Substitutions in a minibinder against sulfopyruvate decarboxylase

The target is sulfopyruvate decarboxylase, or possibly one domain of it: MATRVDGIKEIMKNIEDELVVCNIGVPSKELYKVKDRAKNFYMIGSMGLVSSIGLGLALNQDNTVVVIDGDGSVLMNMGSLVTIAQNQCPNLIWIVINNGAYGSTGNQDTYAKNLDLRKIAKDVGFENAYKFEDIDFNKALKSKKCMFIEYNLEPGNSKAPVIDLSPEEIRDRFMNEIIN

The starting binder is: DRTMFLRILIVTAADILEIAADEEEQEELIDEIAIQLFGEKLEDFSEEDREEVLDGGEDFHDGNINFREYFRKH

Predicted complex (target, then binder):
């Protein structure tokens, strides 16, 4: 059964020069374990803002920006769906992992478990909203189309190391890849 | 380039206005992102930069600007 870390592996198989911005917490630790790069930005602080950072990046530089988000994060900031749909950037690929659970403890279902996030994205105005299993992700990366991608996966956290980089190191290496 | 980073913060500030419960939480959340992007709290920005972030975020939140159009002009 495929979980979030398996989904991240699949996403990163196709990543070459793209910028990746990843949701706070275990998702970022899993990305760090799977394929750490200078072009990865690991969110810290409050949940719900990874998509805002992704939009800001896409609007202000030309590299493709891949956002790895979660259903809980989207529920914290549902307004981001409308904001991004109104500012659809051809270099923005927004992937929302929908595993229906709030992580490692408690096993509480998110309200998104019963939602079709792809349909909601389409209804608020995304021209290109898909489920991950229905697309060729490598083609999506090269499409020059703003994409909302719902990635349905099983709940579960993998055993991932602490990110052995300071917030300053993450920021500085990431920004060097954009400026240079 | 500080201009690009300010623009990212403007986008984030607009979303924060939507999710923050009051002005105190709004400032705390904007500071979190400002520290992450700049290593500085908003109070450490120049008055001009701080006003641009807050005014830009409010203008978008109120429906007064489109980010693609605003940034294209500048």
């Amino acid at each position: 059964m495929a979980t979030r870390v398996d989904g991240i592996k699949e996403i990163m198989k196709n990543i070459e020069d793209e910028l990746v911005v990843c949701n706070i917490g275990v998702p970022s630790k899993e990305l760090y374990k799977v394929k750490d790069r200078a072009k990865n930005f690991y969110m810290i602080g409050s949940m719900g803002l990874v998509s805002s950072i992704g939009l800001g990046l896409a609007l202000n530089q030309d590299n493709t920006v891949v956002v790895i988000d979660g259903d809980g994060s989207v529920l914290m900031n549902m307004g981001s769906l409308v904001t991004i749909a109104q500012n659809q950037c051809p270099n923005l690929i927004w992937i929302v992992i929908n595993n229906g659970a709030y992580g490692s403890t408690g096993n509480q279902d998110t309200y998104a478990k019963n939602l079709d996030l792809r349909k909601i994205a389409k209804d608020v105005g995304f021209e290109n909203a898909y489920k991950f299993e229905d697309i060729d992700f490598n083609k999506a990366l090269k499409s020059k189309k703003c994409m909302f991608i719902e990635y349905n996966l099983e709940p579960g956290n993998s055993k991932a190391p602490v990110i052995d980089l300071s917030p300053e190191e993450i920021r500085d290496r990431f920004m060097n890849e954009i400026i240079n | 380039d500080r201009t690009m980073f300010l623009r990212i913060l403007i986008v984030t500030a607009a979303d924060i206005l939507e999710i923050a419960a009051d002005e105190e939480e709004q400032e705390e959340l904007i500071d979190e992102i400002a520290i992450q992007l700049f290593g500085e709290k908003l109070e450490d920005f120049s008055e001009e930069d701080r006003e641009e972030v807050l005014d830009g975020g409010e203008d978008f939140h109120d429906g007064n600007i489109n980010f693609r159009e605003y940034f294209r002009k500048h």

All structures and binding outcomes here are computed predictions, and none has been measured.

What happens when E18L replaces a glutamate in the binder's first helix that only grazes the target's N77 and G79? The substitution is predicted to be neutral. Leucine settles against G79, and the binder's D15 gains a hydrogen bond to the target's T83, but these seem to add little. The starting design remains the reference for comparison.

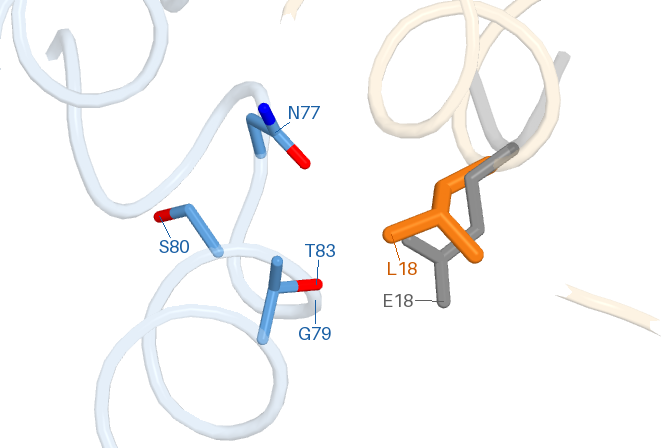
E18L beside the target's N77, G79, S80 and T83, with the old side chain in gray, the new one in orange and target residues in blue. In every panel, a dashed line is a polar contact in that particular model; the discussion ignores those that don't recur across predictions.

The binder's I16 rests on the target's L49, so how does its isomer fare in I16L? By the model, this variant is less likely to bind. Leucine hardly reaches L49, and the binder's T12 loses contact with the target's S52, although D15 again bonds to T83. Isoleucine branches closer to the backbone, a shape that probably fits better here.

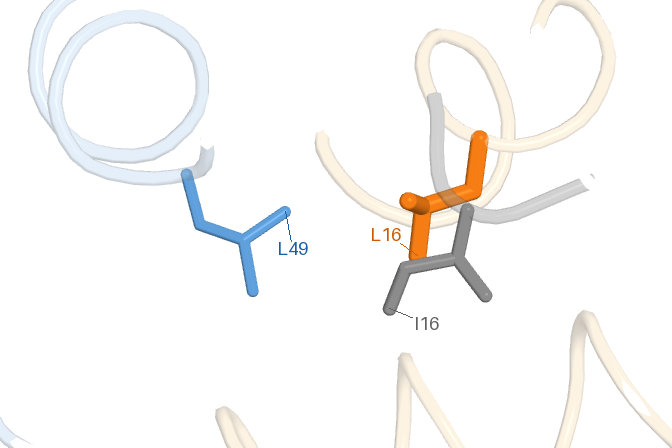
I16L next to the target's L49.

What does F5V+Q36D+F67Y do? In the reference, F5 lies against the target's M175, Q36 touches I44 and hydrogen-bonds to its backbone, and F67 meets L59 and N87, bonding to the latter through its own backbone. The combination is predicted to be deleterious. The model finds no reliable placement for the binder, so there are no new contacts to read, and no single substitution can be blamed.

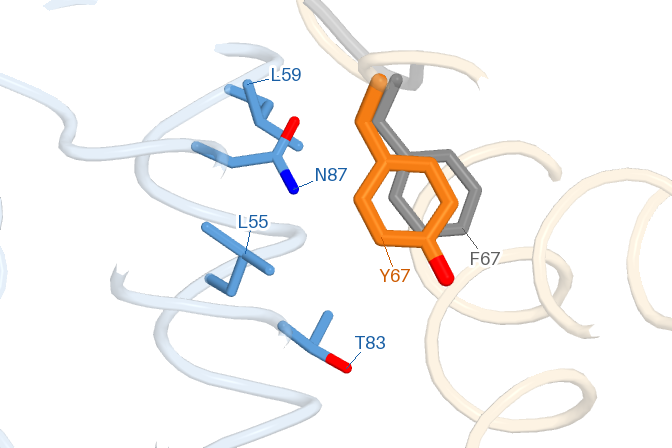
F67Y with the target's L55, L59, T83 and N87.

In the first helix, D15 touches the target's S52 and hydrogen-bonds to it. What follows from reversing its charge with D15R? The model makes this variant more likely to bind. Arginine hydrogen-bonds to the target's N77 and T83 and lies along G79 and T83, while the binder's R68 loses its bond to the backbone of Q88. These new partners are uncharged, so reach and hydrogen bonding probably explain the gain. D15R enters the reference.

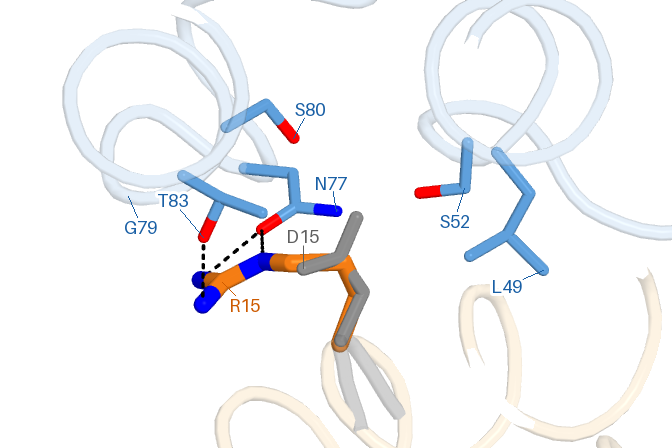
D15R among the target's L49, S52, N77, G79, S80 and T83.

How does arginine do one position along, where I16R replaces the isoleucine resting on the target's L49? It is predicted to be strongly deleterious. Arginine still touches L49, but the binder shifts: T12, Q36 and L37 gain contacts, while V11 leaves the target's S52, I19 leaves N77 and R15 loses its bond to T83. A long, charged side chain seems a poor match for this hydrophobic spot.

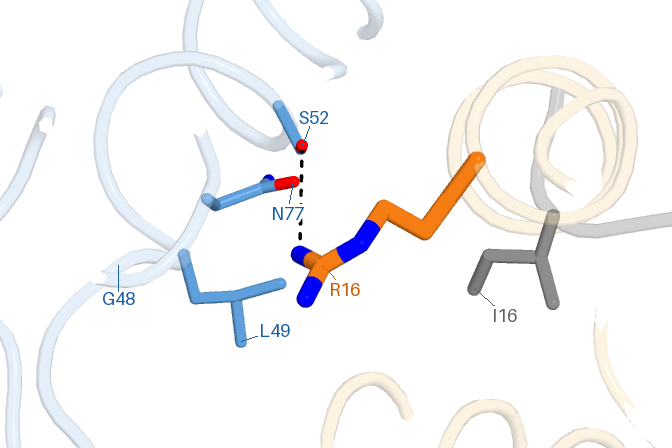
I16R near the target's G48, L49, S52 and N77, with the old binder laid onto the new pose.

The binder's I8 sits against the target's I53, G56 and L57, R15 bonds to N77 and T83, and I33 touches L49. What is the effect of I8Y+R15E+I33Y? The variant is far less likely to bind, by the model, and has no dependable pose. The tyrosines may crowd the helices apart and glutamate cannot donate arginine's hydrogen bonds, but these effects cannot be separated here.

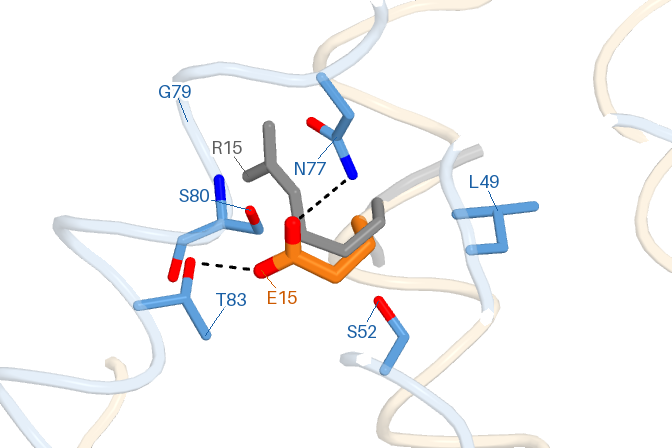
R15E with the target's L49, S52, N77, G79, S80 and T83.

What about F5R+L37S, given that F5 leans on the target's M175 and L37 only brushes I53, R171 and M175? The prediction is strongly deleterious, and the binder's position is again uncertain. Both substitutions remove hydrophobic surface, and the new arginine would bring positive charge near the target's R171. Either could plausibly hurt.

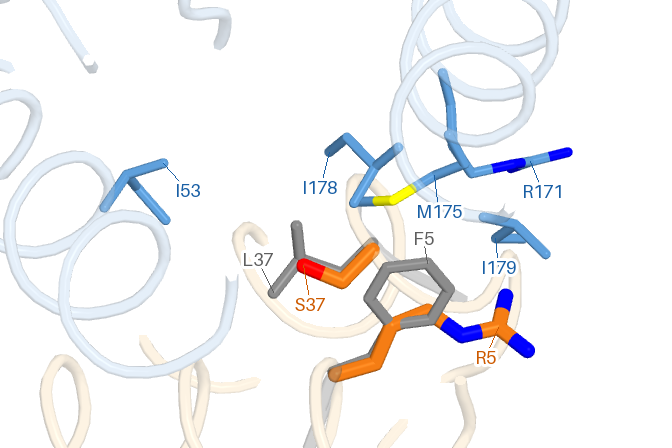
F5R and L37S near the target's I53, R171, M175, I178 and I179.

What does R15E do alone, replacing the arginine that bonds to the target's N77 and T83 and lies along G79? Binding becomes less likely, by the model. Glutamate touches S52 and T83 and keeps a hydrogen bond to T83, but loses N77 and G79. The binder's F71 gains contact with N60, which apparently does not make up for arginine's reach.

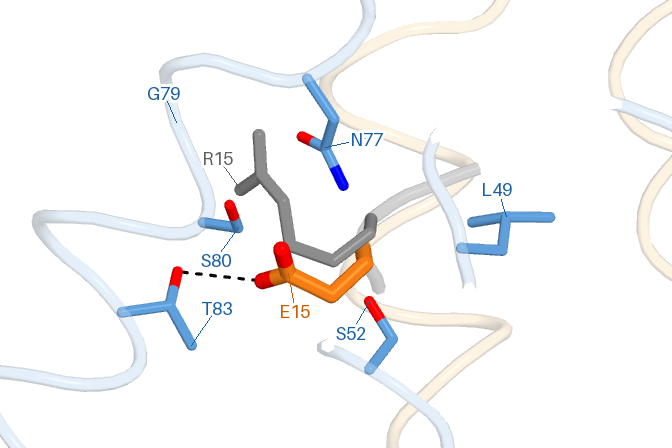
R15E among the target's L49, S52, N77, G79, S80 and T83.

The binder's V11 nestles against the target's S52, L55 and G56. How does the longer side chain of V11M fare? It is predicted to be deleterious. Methionine keeps L55 and G56 but trades S52 for L59. Because G56 has no side chain, the helices can approach closely here, which probably favors compact valine.

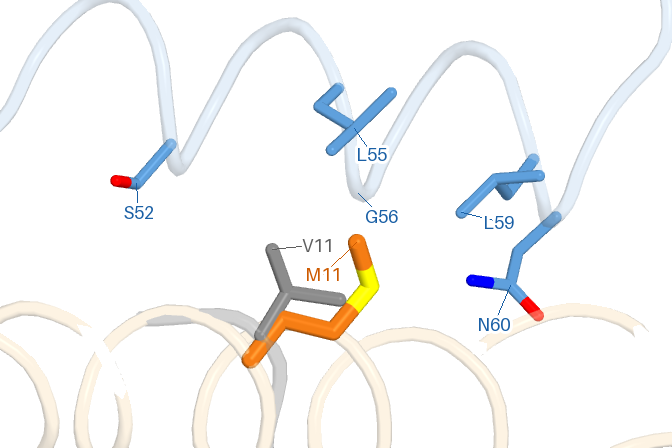
V11M against the target's S52, L55, G56, L59 and N60.

What comes of I8V+R15D+F38Y? In the reference, I8 covers the target's I53, G56 and L57, R15 bonds to N77 and T83, and F38 just skims R171. The model rates this variant less likely to bind. Valine keeps isoleucine's partners and tyrosine still only skims R171, while aspartate returns to S52. The binder's M4 also loses Q61, and V11 loses S52. Undoing D15R is a likely cause, though the other substitutions may contribute.

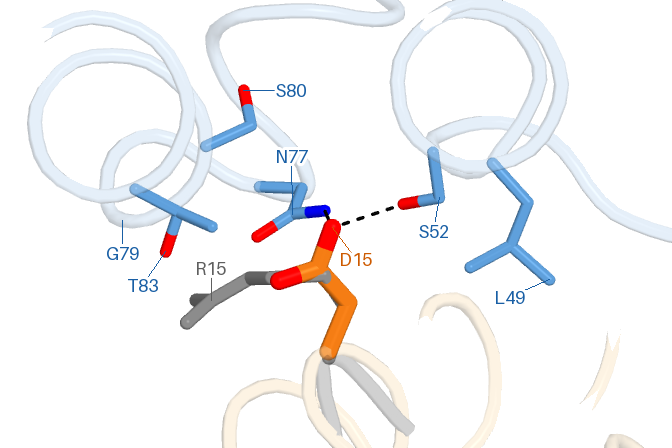
R15D with the target's L49, S52, N77, G79, S80 and T83.

The binder's M4 touches the target's N60, Q61 and I178, and T12 touches L49 and S52. How does M4L+T12V compare? The pair is predicted to be beneficial. L4 exchanges Q61 for M175, and V12 adds I53. Elsewhere, the binder's F5 reaches R171, Q36 reaches M43, and R68 regains its bond to the backbone of Q88. Valine puts a methyl in place of threonine's hydroxyl, which should suit L49 and I53, and leucine may sit better on the hydrophobic M175 and I178. Neither is tested alone, and both join the reference.

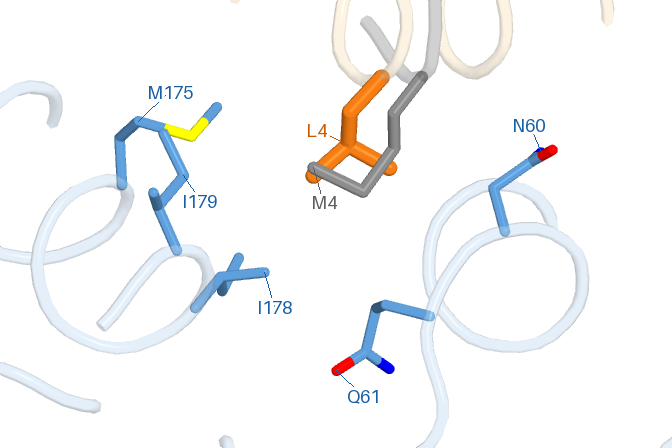
M4L beside the target's N60, Q61, M175, I178 and I179.

What results from D1S+F5W+E52R? Beforehand, D1 grazes the target's M175, F5 lies on R171 and M175, and E52, in the third helix, has no lasting contact with the target. This variant is more likely to bind, by the model. Tryptophan spreads across F41, R171, F174 and M175, and the binder's L37 also meets F41. S1 only brushes M175 and I179, and R52 stays out of contact. The larger ring is the most visible explanation, but its share is not isolated. All three substitutions are carried forward.

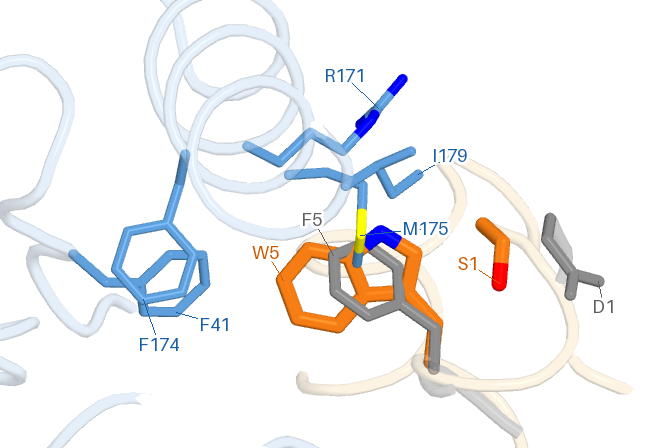
F5W and D1S with the target's F41, R171, F174, M175 and I179.

How do the conservative substitutions I8L+R15K fare, where I8 meets the target's I53, G56 and L57 and R15 bonds to N77 and T83? They are predicted to be strongly deleterious. Leucine keeps the same partners, and lysine bonds to T83 and the backbone of G79 but misses N77. Farther off, the binder's L4 loses M175 and W5 loses F41 and R171. Either substitution may unseat the helix, so preserving charge and hydrophobicity seems insufficient.

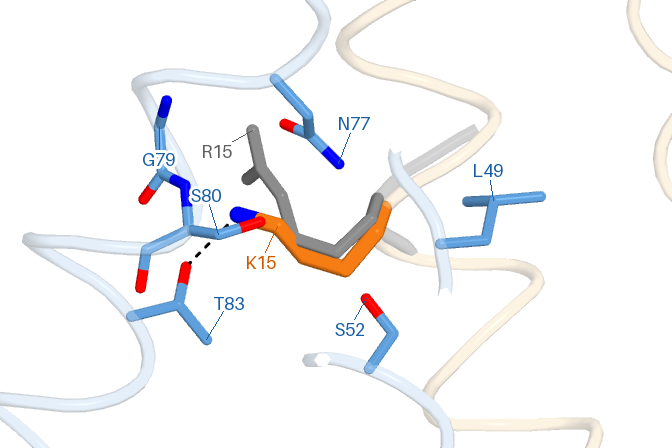
R15K among the target's L49, S52, N77, G79, S80 and T83.

With I8 against the target's I53, G56 and L57, and I16 against L49, what does I8M+I16A do? The model finds binding far less likely. Methionine retains the partners of I8, but alanine makes no lasting contact. The binder's V12 loses L49 and S52, and W5 loses F41. Uncovering L49 fits the earlier sensitivity of position 16, though methionine may share the blame.

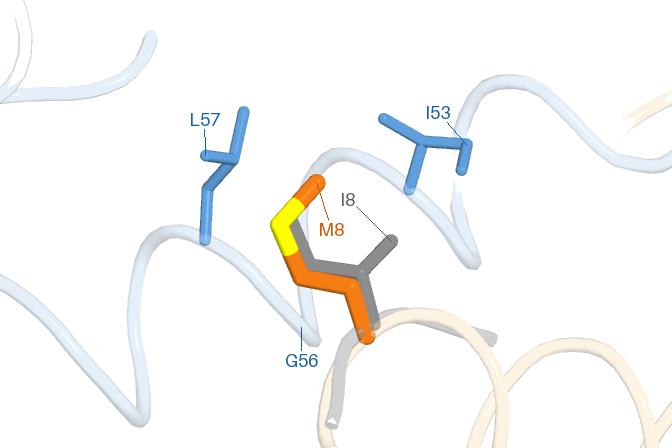
I8M against the target's I53, G56 and L57.

What is the outcome of V11Y+I19T, when V11 sits on the target's S52, L55 and G56 and I19 on N77? Together they are predicted to be strongly deleterious. Tyrosine leaves G56 for T83, and threonine scarcely reaches N77. The binder's R15 gains a bond to the backbone of G79, but R7 and R68 lose theirs to N60 and Q88, and V12 leaves L49. As with V11M, extra bulk may spoil the close fit, although I19T could also matter.

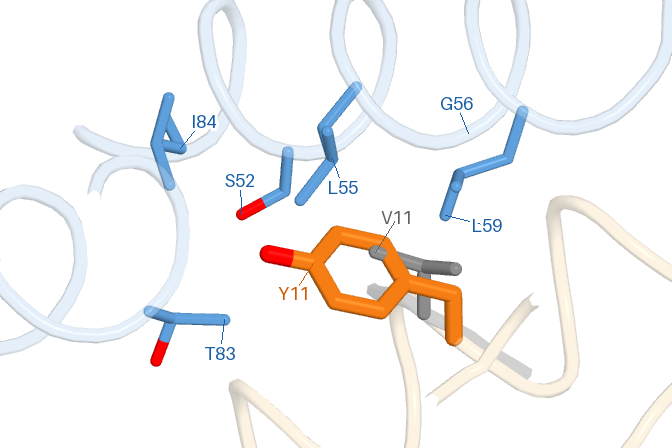
V11Y with the target's S52, L55, G56, L59, T83 and I84.

The best design overall carries D1S+M4L+F5W+T12V+D15R+E52R. It has a confidently modelled interface and is predicted to be far more likely to bind than the start. Its sequence is: SRTLWLRILIVVAARILEIAADEEEQEELIDEIAIQLFGEKLEDFSEEDRERVLDGGEDFHDGNINFREYFRKH

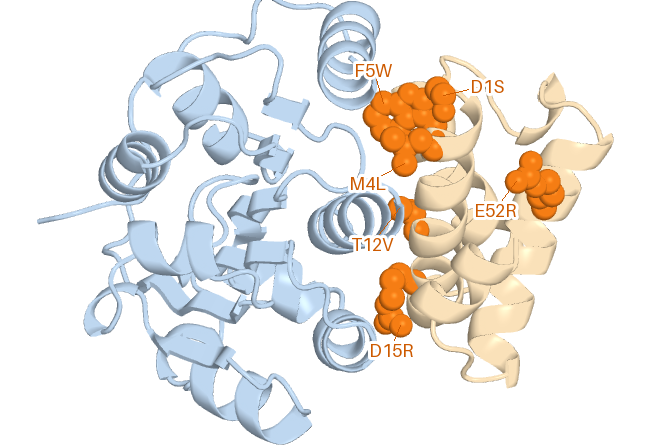
The final complex, with the target in pale blue, the binder in pale orange and side chains that differ from the start as orange spheres.

Against this target, the predictions favor a first helix with compact, branched hydrophobic side chains: I8, V11, V12 and I16 cover the target's surface from L49 to L57. At one end, L4 meets M175 and I178, and W5 spans F41, R171, F174 and M175. At the other, position 15 favors arginine, which can bond to both N77 and T83. The binder's E32 and Q36 add hydrogen bonds along the target's Y42 to S46, while F67, R68 and F71 gather around L59, though none is tested alone. The evidence is clearest for positions 11, 15 and 16, where single substitutions argue against a longer side chain at 11, an acidic one at 15, and leucine or arginine at 16. Every variant that replaces I8 is also predicted to be worse, but always alongside other substitutions, so keeping it is a more tentative preference.